Mutating a minibinder against pyridoxal phosphate homeostasis protein

The starting design is a helical minibinder of 86 residues, and its target is a bacterial pyridoxal phosphate homeostasis protein. All structures and binding effects described here are computed, and none is measured.

Target sequence: MVGYRERVQSVQNEVVEACHRVGRDPREVHLIGVSKTVGPEALPDLATAGIVDLGENRWQHARDMLSTLAAANFTWHFIGHLQANKVKDVIGRFSWIHSVDSVALATEMSRRCIQQDKWVQLLLQVNIAGETQKFGLSPEKLIEVAQRVHELPGVTLRGLMTIAPKSSDVNEVRPVFRELADWLRRLQQSLGDPQLTELSMGMSDDFPVAVEEGATMIRIGRRLMAGTESNESR

Starting binder sequence: SVQLAIYQLFAAEFARFPPEDQERMLRSDRFQDWLNRKFPRLRRRLARGPLSEEEIRRIVRRLLRDLREFYDRWRRRHRRHHRRRR

Backbone model:
């Protein structure tokens, strides 16, 4: 079985190749390991393999991961749907929240951050493809929501996130990534904020295309974790 | 990496505490909040540019001192708690 270091190198090589195709500096792209399928026992090996960013979809699973000393090695990203009743738990432990899709959620995060003397970076999740069963802001609401979120204390709006549809043809998802990048440029200009620079997009099957279209964060689960999943019977 | 090396020294110091205290600290919100303040700050400082070996040693000494001070306060707090419950 191929270990974590080899898997990280494989992903990084593809990132470098994609960056070279479009004249980007590979250091602009941060690999976020999606840890939802592994337990706390994997954290030391992931750190040794050079992973510094981990992403979690659900608070309950993240809580177990964060209750270890090894968790201190990582910057933690919350990348799944965030329920309002979990905000108080997440804001103290996560530096990045990728899944903000309403002013109400951002406002609750702002209030809790101020109350607890905490600070988090936010990305607005956008439903570019228009899938009715998916989370995320419709693009036509993005400017209005971003303007309101941008002014909130205790949180910092840093960019956008999207989840592209599953497709066997990566050229079908390129327009999704390109549109998100276009929206980010529009927001940066509209808000006059040069620090609004992050694009969280691209996963195991499509991250090279996402990198070509400007991704600054890629979220890789299967390519890193397959065959290493936790098993309670062990 | 420099961060991983610093973490390993930190983990070695933590491992010197009594095993019972290690387990209780890891489960406590207070210690987890402390870690989540200290390590992101460390990462930001390391990201500001390459550091000399001497600068890294100073960072390590400060981090380990802070850990020992946290443990001393945490232990006193839990010792007082036990006395009150008797």
């Amino acid at each position: 079985m191929v270990g974590y270091r080899e898997r990280v190198q494989s992903v990084q090589n593809e990132v470098v190749e994609a960056c070279h195709r479009v004249g980007r500096d590979p250091r602009e792209v941060h690999l976020i390991g999606v840890s939802k399928t592994v337990g706390p026992e994997a954290l030391p090996d992931l750190a040794t393999a050079g992973i510094v960013d981990l992403g979690e979809n659900r608070w309950q699973h993240a809580r177990d991961m964060l209750s270890t000393l090894a968790a201190a090695n990582f910057t933690w990203h919350f990348i799944g749907h965030l329920q309002a009743n979990k905000v108080k738990d997440v804001i103290g432990r996560f530096s990045w929240i990728h899944s903000v899709d309403s002013v109400a959620l951002a406002t609750e995060m702002s209030r809790r951050c101020i109350q607890q003397d905490k600070w988090v970076q936010l990305l607005l999740q956008v439903n570019i493809a228009g899938e009715t069963q998916k989370f995320g802001l419709s693009p036509e609401k993005l400017i209005e929501v971003a303007q309101r979120v941008h002014e909130l204390p205790g949180v910092t709006l840093r960019g956008l996130m999207t989840i592209a549809p599953k497709s066997s043809d990566v050229n079908e998802v390129r327009p999704v990534f390109r549109e998100l990048a276009d929206w980010l440029r529009r927001l940066q200009q509209s808000l006059g904020d040069p620090q609004l620079t992050e694009l969280s997009m691209g996963m195991s099957d499509d991250f090279p295309v996402a990198v070509e279209e400007g991704a600054t964060m890629i979220r890789i689960g299967r390519r890193l974790m397959a065959g290493t999943e936790s098993n309670e019977s062990r | 990496s420099v961060q991983l090396a610093i973490y390993q020294l930190f983990a070695a110091e933590f491992a010197r505490f009594p095993p019972e205290d290690q387990e209780r600290m890891l489960r406590s919100d207070r210690f987890q909040d402390w870690l989540n303040r200290k390590f992101p700050r460390l990462r930001r400082r390391l990201a500001r540019g390459p550091l000399s070996e001497e600068e890294i040693r100073r960072i390590v000494r400060r981090l380990l001192r802070d850990l020992r001070e946290f443990y001393d306060r945490w232990r006193r707090r839990h010792r007082r708690h036990h006395r009150r419950r008797r």

The binder sits over the end of a target helix and the loop and strand that follow. Its Y7, F10, F14, L26, F31 and L35 surround target L69, while its L4 rests on target A47 and T48 and its F39 on target A72. Binder Q3, Y7, Q32, N36 and R43 hydrogen-bond to the target backbone, and binder D29 and D33 form salt bridges with target R93 and K118, respectively. Each design below mutates the running best, initially this one.

Design 1. The L4->P variant should bind the target far less tightly than the running best. In the binder's first helix, leucine lies against target A47 and T48, whereas proline only grazes them. Proline has less reach and lacks a backbone NH, so it may both weaken the packing and disturb the helix. L4 stays.

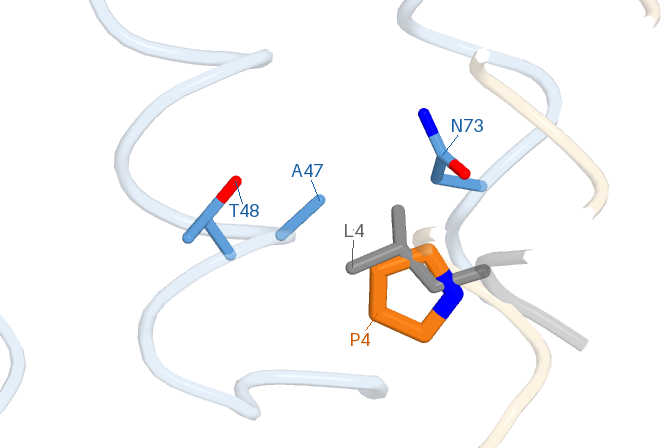
L4->P beside target A47, T48 and N73, with the old side chain in gray, the new one in orange and target residues in blue. The close-ups each come from a single predicted structure, whose polar contacts are dashed; the discussion ignores those that don't recur across predictions.

Design 2. Once R43->W + R44->Y is introduced, the binder is predicted to bind more tightly. In its third helix, W43 keeps the hydrogen bond to the backbone of target A72, gives up the one to F74 and leans on target N73. Binder R44 has no lasting contact, but Y44 packs against target W119 and hydrogen-bonds to R158. Elsewhere, binder R37 gains a bond to the target Q116 backbone, and D29 loses its salt bridge. The added aromatic packing may explain the gain, though neither mutation is tested alone. Both carry forward.

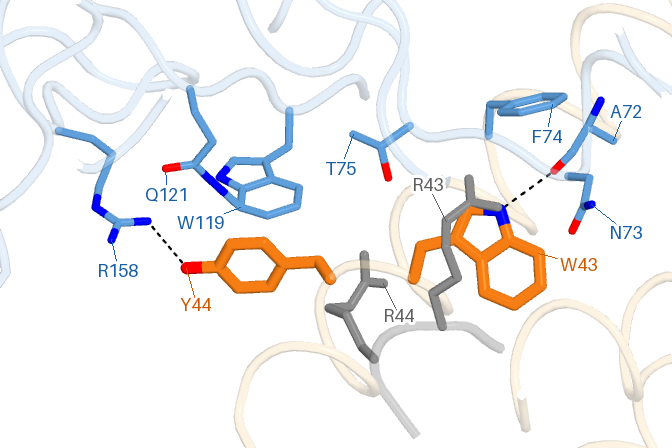
R43->W + R44->Y with target A72, N73, F74, W119 and R158.

Design 3. For the binder in complex with the target, F31->D is predicted to reduce affinity sharply. Phenylalanine in the third helix helps enclose target L69, while aspartate finds no stable partner. A short, charged side chain is probably a poor neighbor for this leucine, since burying it means stripping away water with nothing in return. F31 stays.

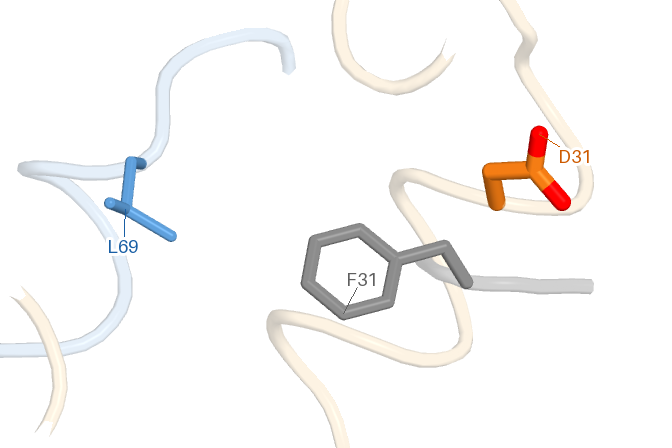
F31->D next to target L69.

Design 4. Predicted binding with W43->S + R48->E worsens greatly. In the running best, binder W43 engages target A72 and N73, and binder R48 lies near the similarly charged target R158. Glutamate could in principle relieve that repulsion, while serine removes most of the bulk at 43. The variant has no reliable modelled placement, so its contacts cannot show which mutation does the harm. Both are dropped.

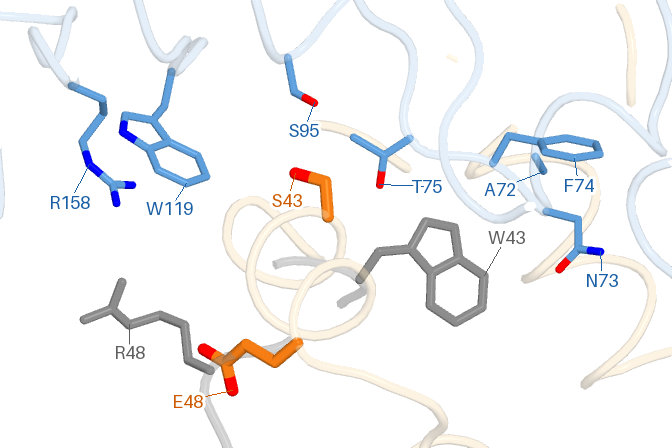
W43->S + R48->E laid onto the earlier design's pose, near target A72, N73 and R158.

Design 5. The N36->F + W43->R variant is expected to bind much less tightly than the running best. It puts a large ring where binder N36 lies against target R93, and restores the original arginine beside target A72. The ring may be hard to accommodate, but the complex is too uncertain to reveal new contacts or to blame either mutation. Neither is kept.

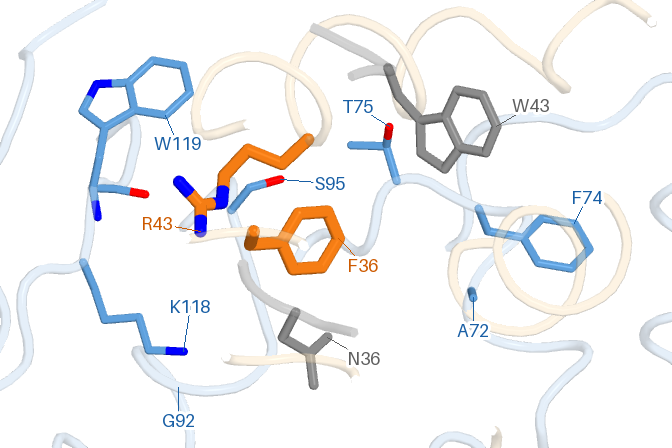
N36->F + W43->R laid onto the earlier design's pose, near target A72, F74, G92 and K118.

Design 6. Once F10->I + Y44->W is introduced, the binder becomes a far weaker one in the prediction. Isoleucine at 10, in the first helix, loses phenylalanine's contact with target L69. Tryptophan at 44 packs against target W96, giving up tyrosine's packing on W119 and its hydrogen bond to R158. Either loss could account for the drop, and F10 and Y44 both stay.

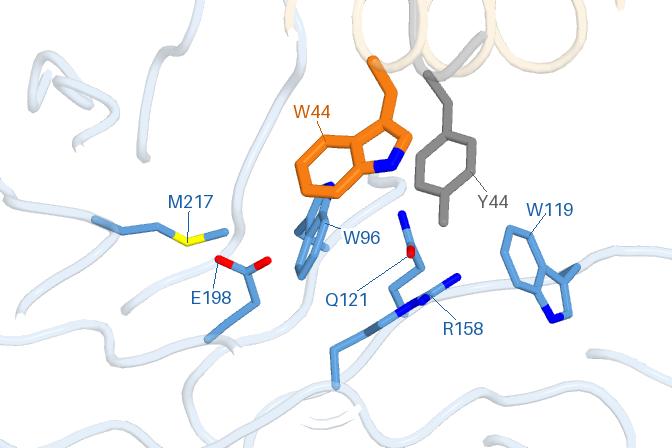
Y44->W among target W96, W119 and R158.

Design 7. In the modelled complex, Q32->R + R48->K is an affinity-reducing change. Binder Q32 only brushes target L66, S67 and R93, and arginine there brings a positive charge close to R93. Lysine at 48 keeps the existing like-charge pairing with target R158. New repulsion at 32 is a plausible cause, although it is not isolated. The pair is discarded.

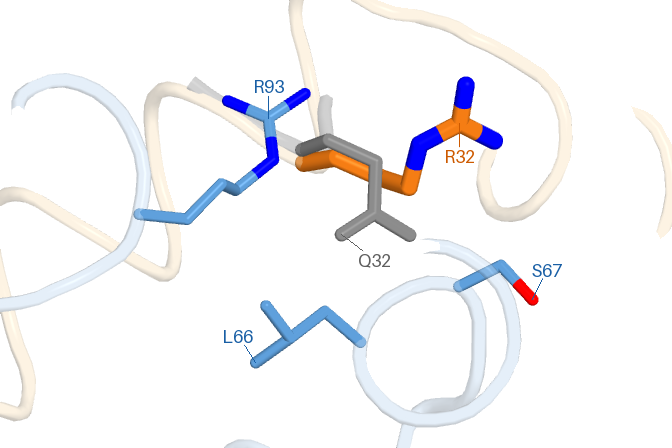
Q32->R facing target L66, S67 and R93.

Design 8. Computed binding with F10->Y worsens markedly. Tyrosine adds only a hydroxyl, yet the ring that packed against target L69 now scarcely reaches it. Isoleucine also loses this contact in design 6, which suggests that the site depends on phenylalanine's particular shape and nonpolar character. F10 stays.

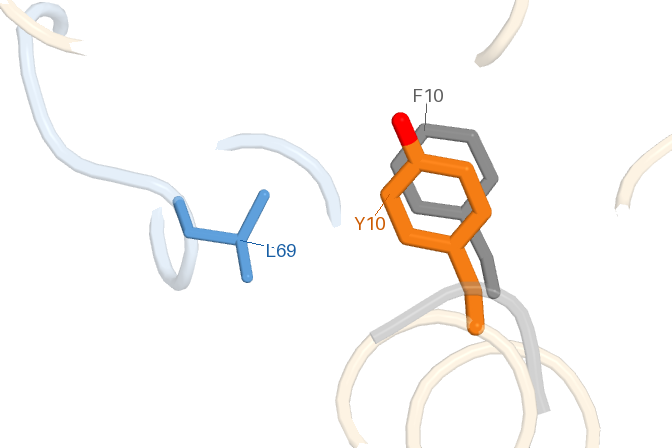
F10->Y beside target L69.

Design 9. The N36->L variant should bind the target more tightly than the running best. Asparagine packs only against target R93, whereas leucine, similar in size but nonpolar, also reaches target L66 and A71. Nearby, binder D29 recovers its salt bridge with target R93 and binder Q32 hydrogen-bonds to target S67, though binder R37 loses its backbone bond. Leucine probably suits this largely nonpolar patch better than an amide does. L36 joins W43 and Y44 in the running best.

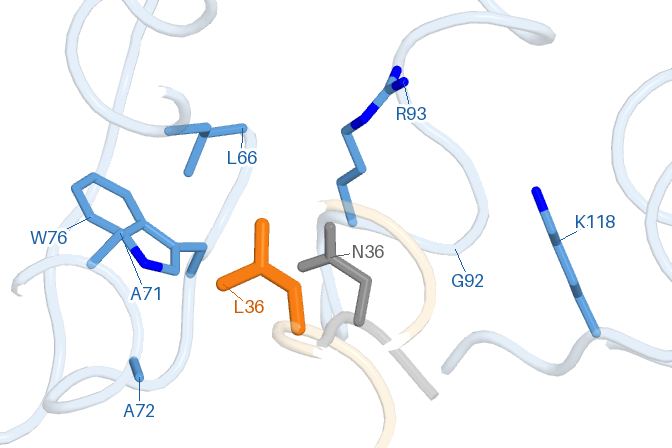
N36->L among target L66, A71 and R93.

Design 10. Once L4->N is introduced, the binder is expected to be weaker. Leucine by now makes only glancing contact with target A47, T48 and N73. Asparagine gains a hydrogen bond to N73, while binder Q32 loses its bond to target S67. The local contacts do not readily explain the decline, but both asparagine and proline are poorer helix formers than leucine, which may matter here. L4 stays.

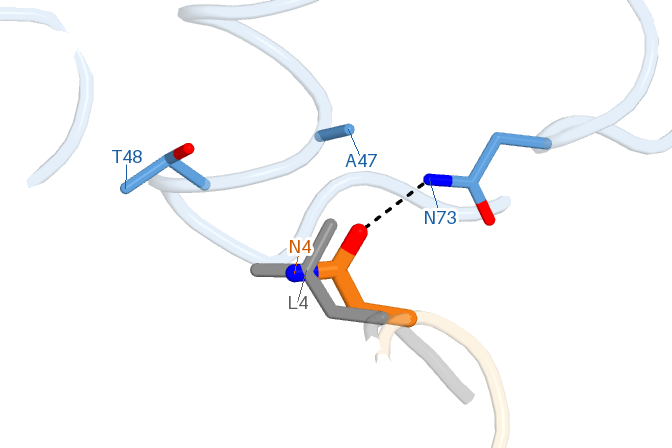
L4->N near target A47, T48 and N73.

Design 11. For the bound complex, P40->R + W43->R is predicted to be an affinity-enhancing change. Binder R43 hydrogen-bonds to the backbones of target A72 and F74, packs against F74 and also bonds to T75, a wider polar network than tryptophan makes. Position 40 stays peripheral, with arginine skimming target G92 and S95, and binder L36 loses its packing on target L66 and A71. The gain may come from the R43 network, from removing a proline in the third helix, or from both. W43->R also appears in design 5, so its company evidently matters. Both mutations carry forward, alongside L36 and Y44.

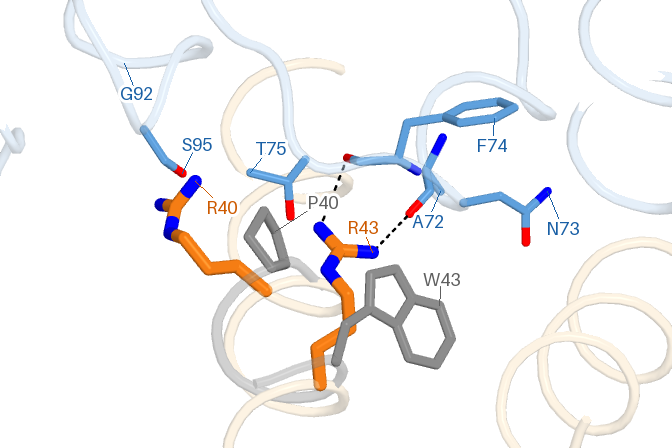
P40->R + W43->R along target A72, F74, T75, G92 and S95.

Design 12. Modelled binding with Q32->D + F39->V worsens severely. In the running best, binder Q32 rests on target L66 and hydrogen-bonds to S67 and R93, while binder F39 covers target A72. Both replacements are shorter and may fall short of those partners, even though aspartate's charge complements R93. No dependable binding arrangement emerges to check this, and both are dropped.

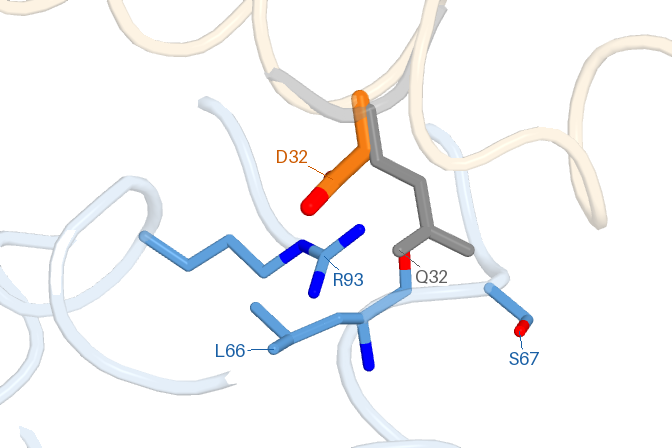
Q32->D laid onto the earlier design's pose, near target L66, S67 and R93.

Design 13. The R40->A variant should bind about as well as the running best. Binder R40 hardly engages target G92 and S95, and alanine makes no persistent contact. The arginine side chain therefore seems to add little to the gain in design 11, although removing the proline could still count. The running best keeps R40.

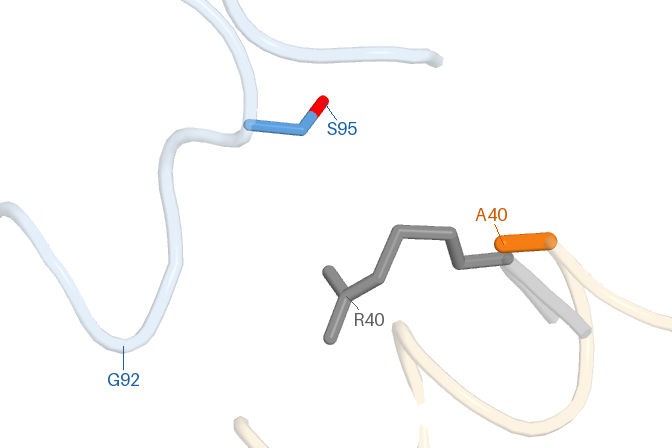
R40->A near target G92 and S95.

Design 14. Once Y7->F + L36->Q is introduced, the binder becomes weaker by prediction. Binder F7 still packs against target L69, A70 and N73, but it loses contact with A72 and, lacking a hydroxyl, the hydrogen bond to the A70 backbone. Glutamine at 36 trades leucine's packing on target R93 for light contacts with L66, W76, G92 and R93. Either change could be responsible, and neither is kept.

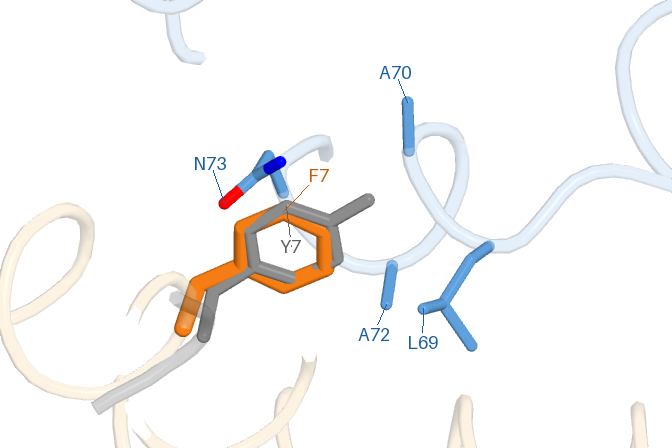
Y7->F against target L69, A70, A72 and N73.

Design 15. For the binder on its target, L36->V + F39->I is predicted to lower affinity substantially. Binder L36 packs against target R93 and binder F39 against target A72. Their replacements remain nonpolar but are smaller and branch next to the backbone, which could shorten their reach and strain the third helix. The variant cannot be placed with confidence, so this remains an inference. L36 and F39 stay.

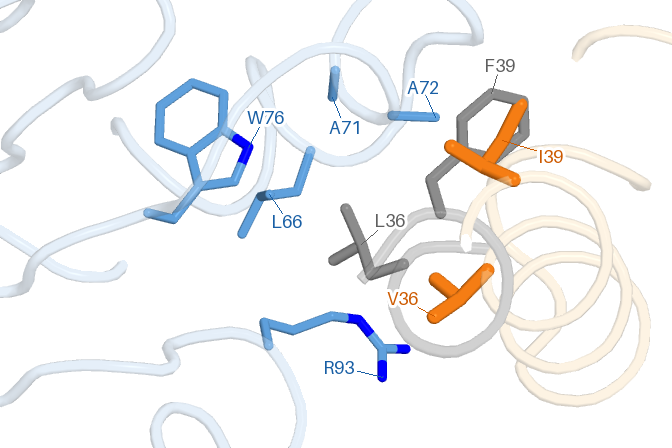
L36->V + F39->I near target L66, A71, A72 and R93.

The best design overall is design 11, which has a confidently modelled interface and is predicted to bind far better than the start. It carries N36->L + P40->R + R44->Y, with position 43 back at its original arginine.

Final binder sequence: SVQLAIYQLFAAEFARFPPEDQERMLRSDRFQDWLLRKFRRLRYRLARGPLSEEEIRRIVRRLLRDLREFYDRWRRRHRRHHRRRR

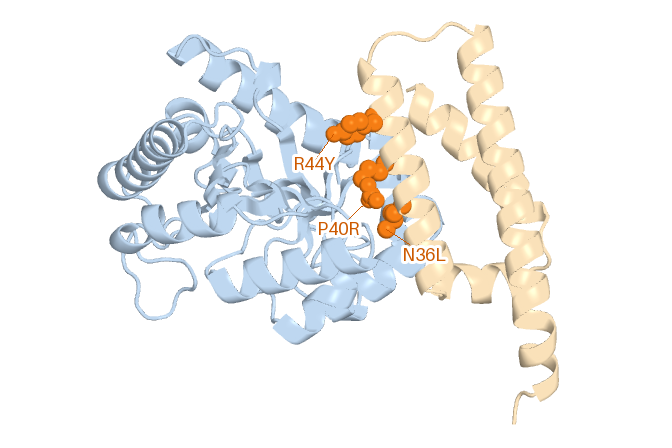
The whole final complex, with the target in pale blue, the binder in pale orange and side chains that differ from the start as orange spheres.

The predictions favor a close nonpolar enclosure of target L69 by binder Y7, F10, F14, L26, F31 and L35, with the clearest evidence for phenylalanine at 10 and 31. They also favor leucine at binder positions 4 and 36, the latter against target R93. Around this core, the best design uses binder Y7 and R43 to bond to the target backbone, F39 to cover target A72, neutral Q32 to bond to target S67 and R93, and acidic D29 and D33 to meet target R93 and K118. Binder position 40 accepts arginine or alanine. Y44 arrives in a favorable pair, but it is not among the final design's steady contacts.

The predictions argue against adding charge or a hydroxyl at binder positions 31 and 10, respectively, and against poor helix formers at 4. On weaker evidence from paired mutations, they also discourage a positive charge at 32, facing target R93, and smaller side chains at 32, 36, 39 and 43.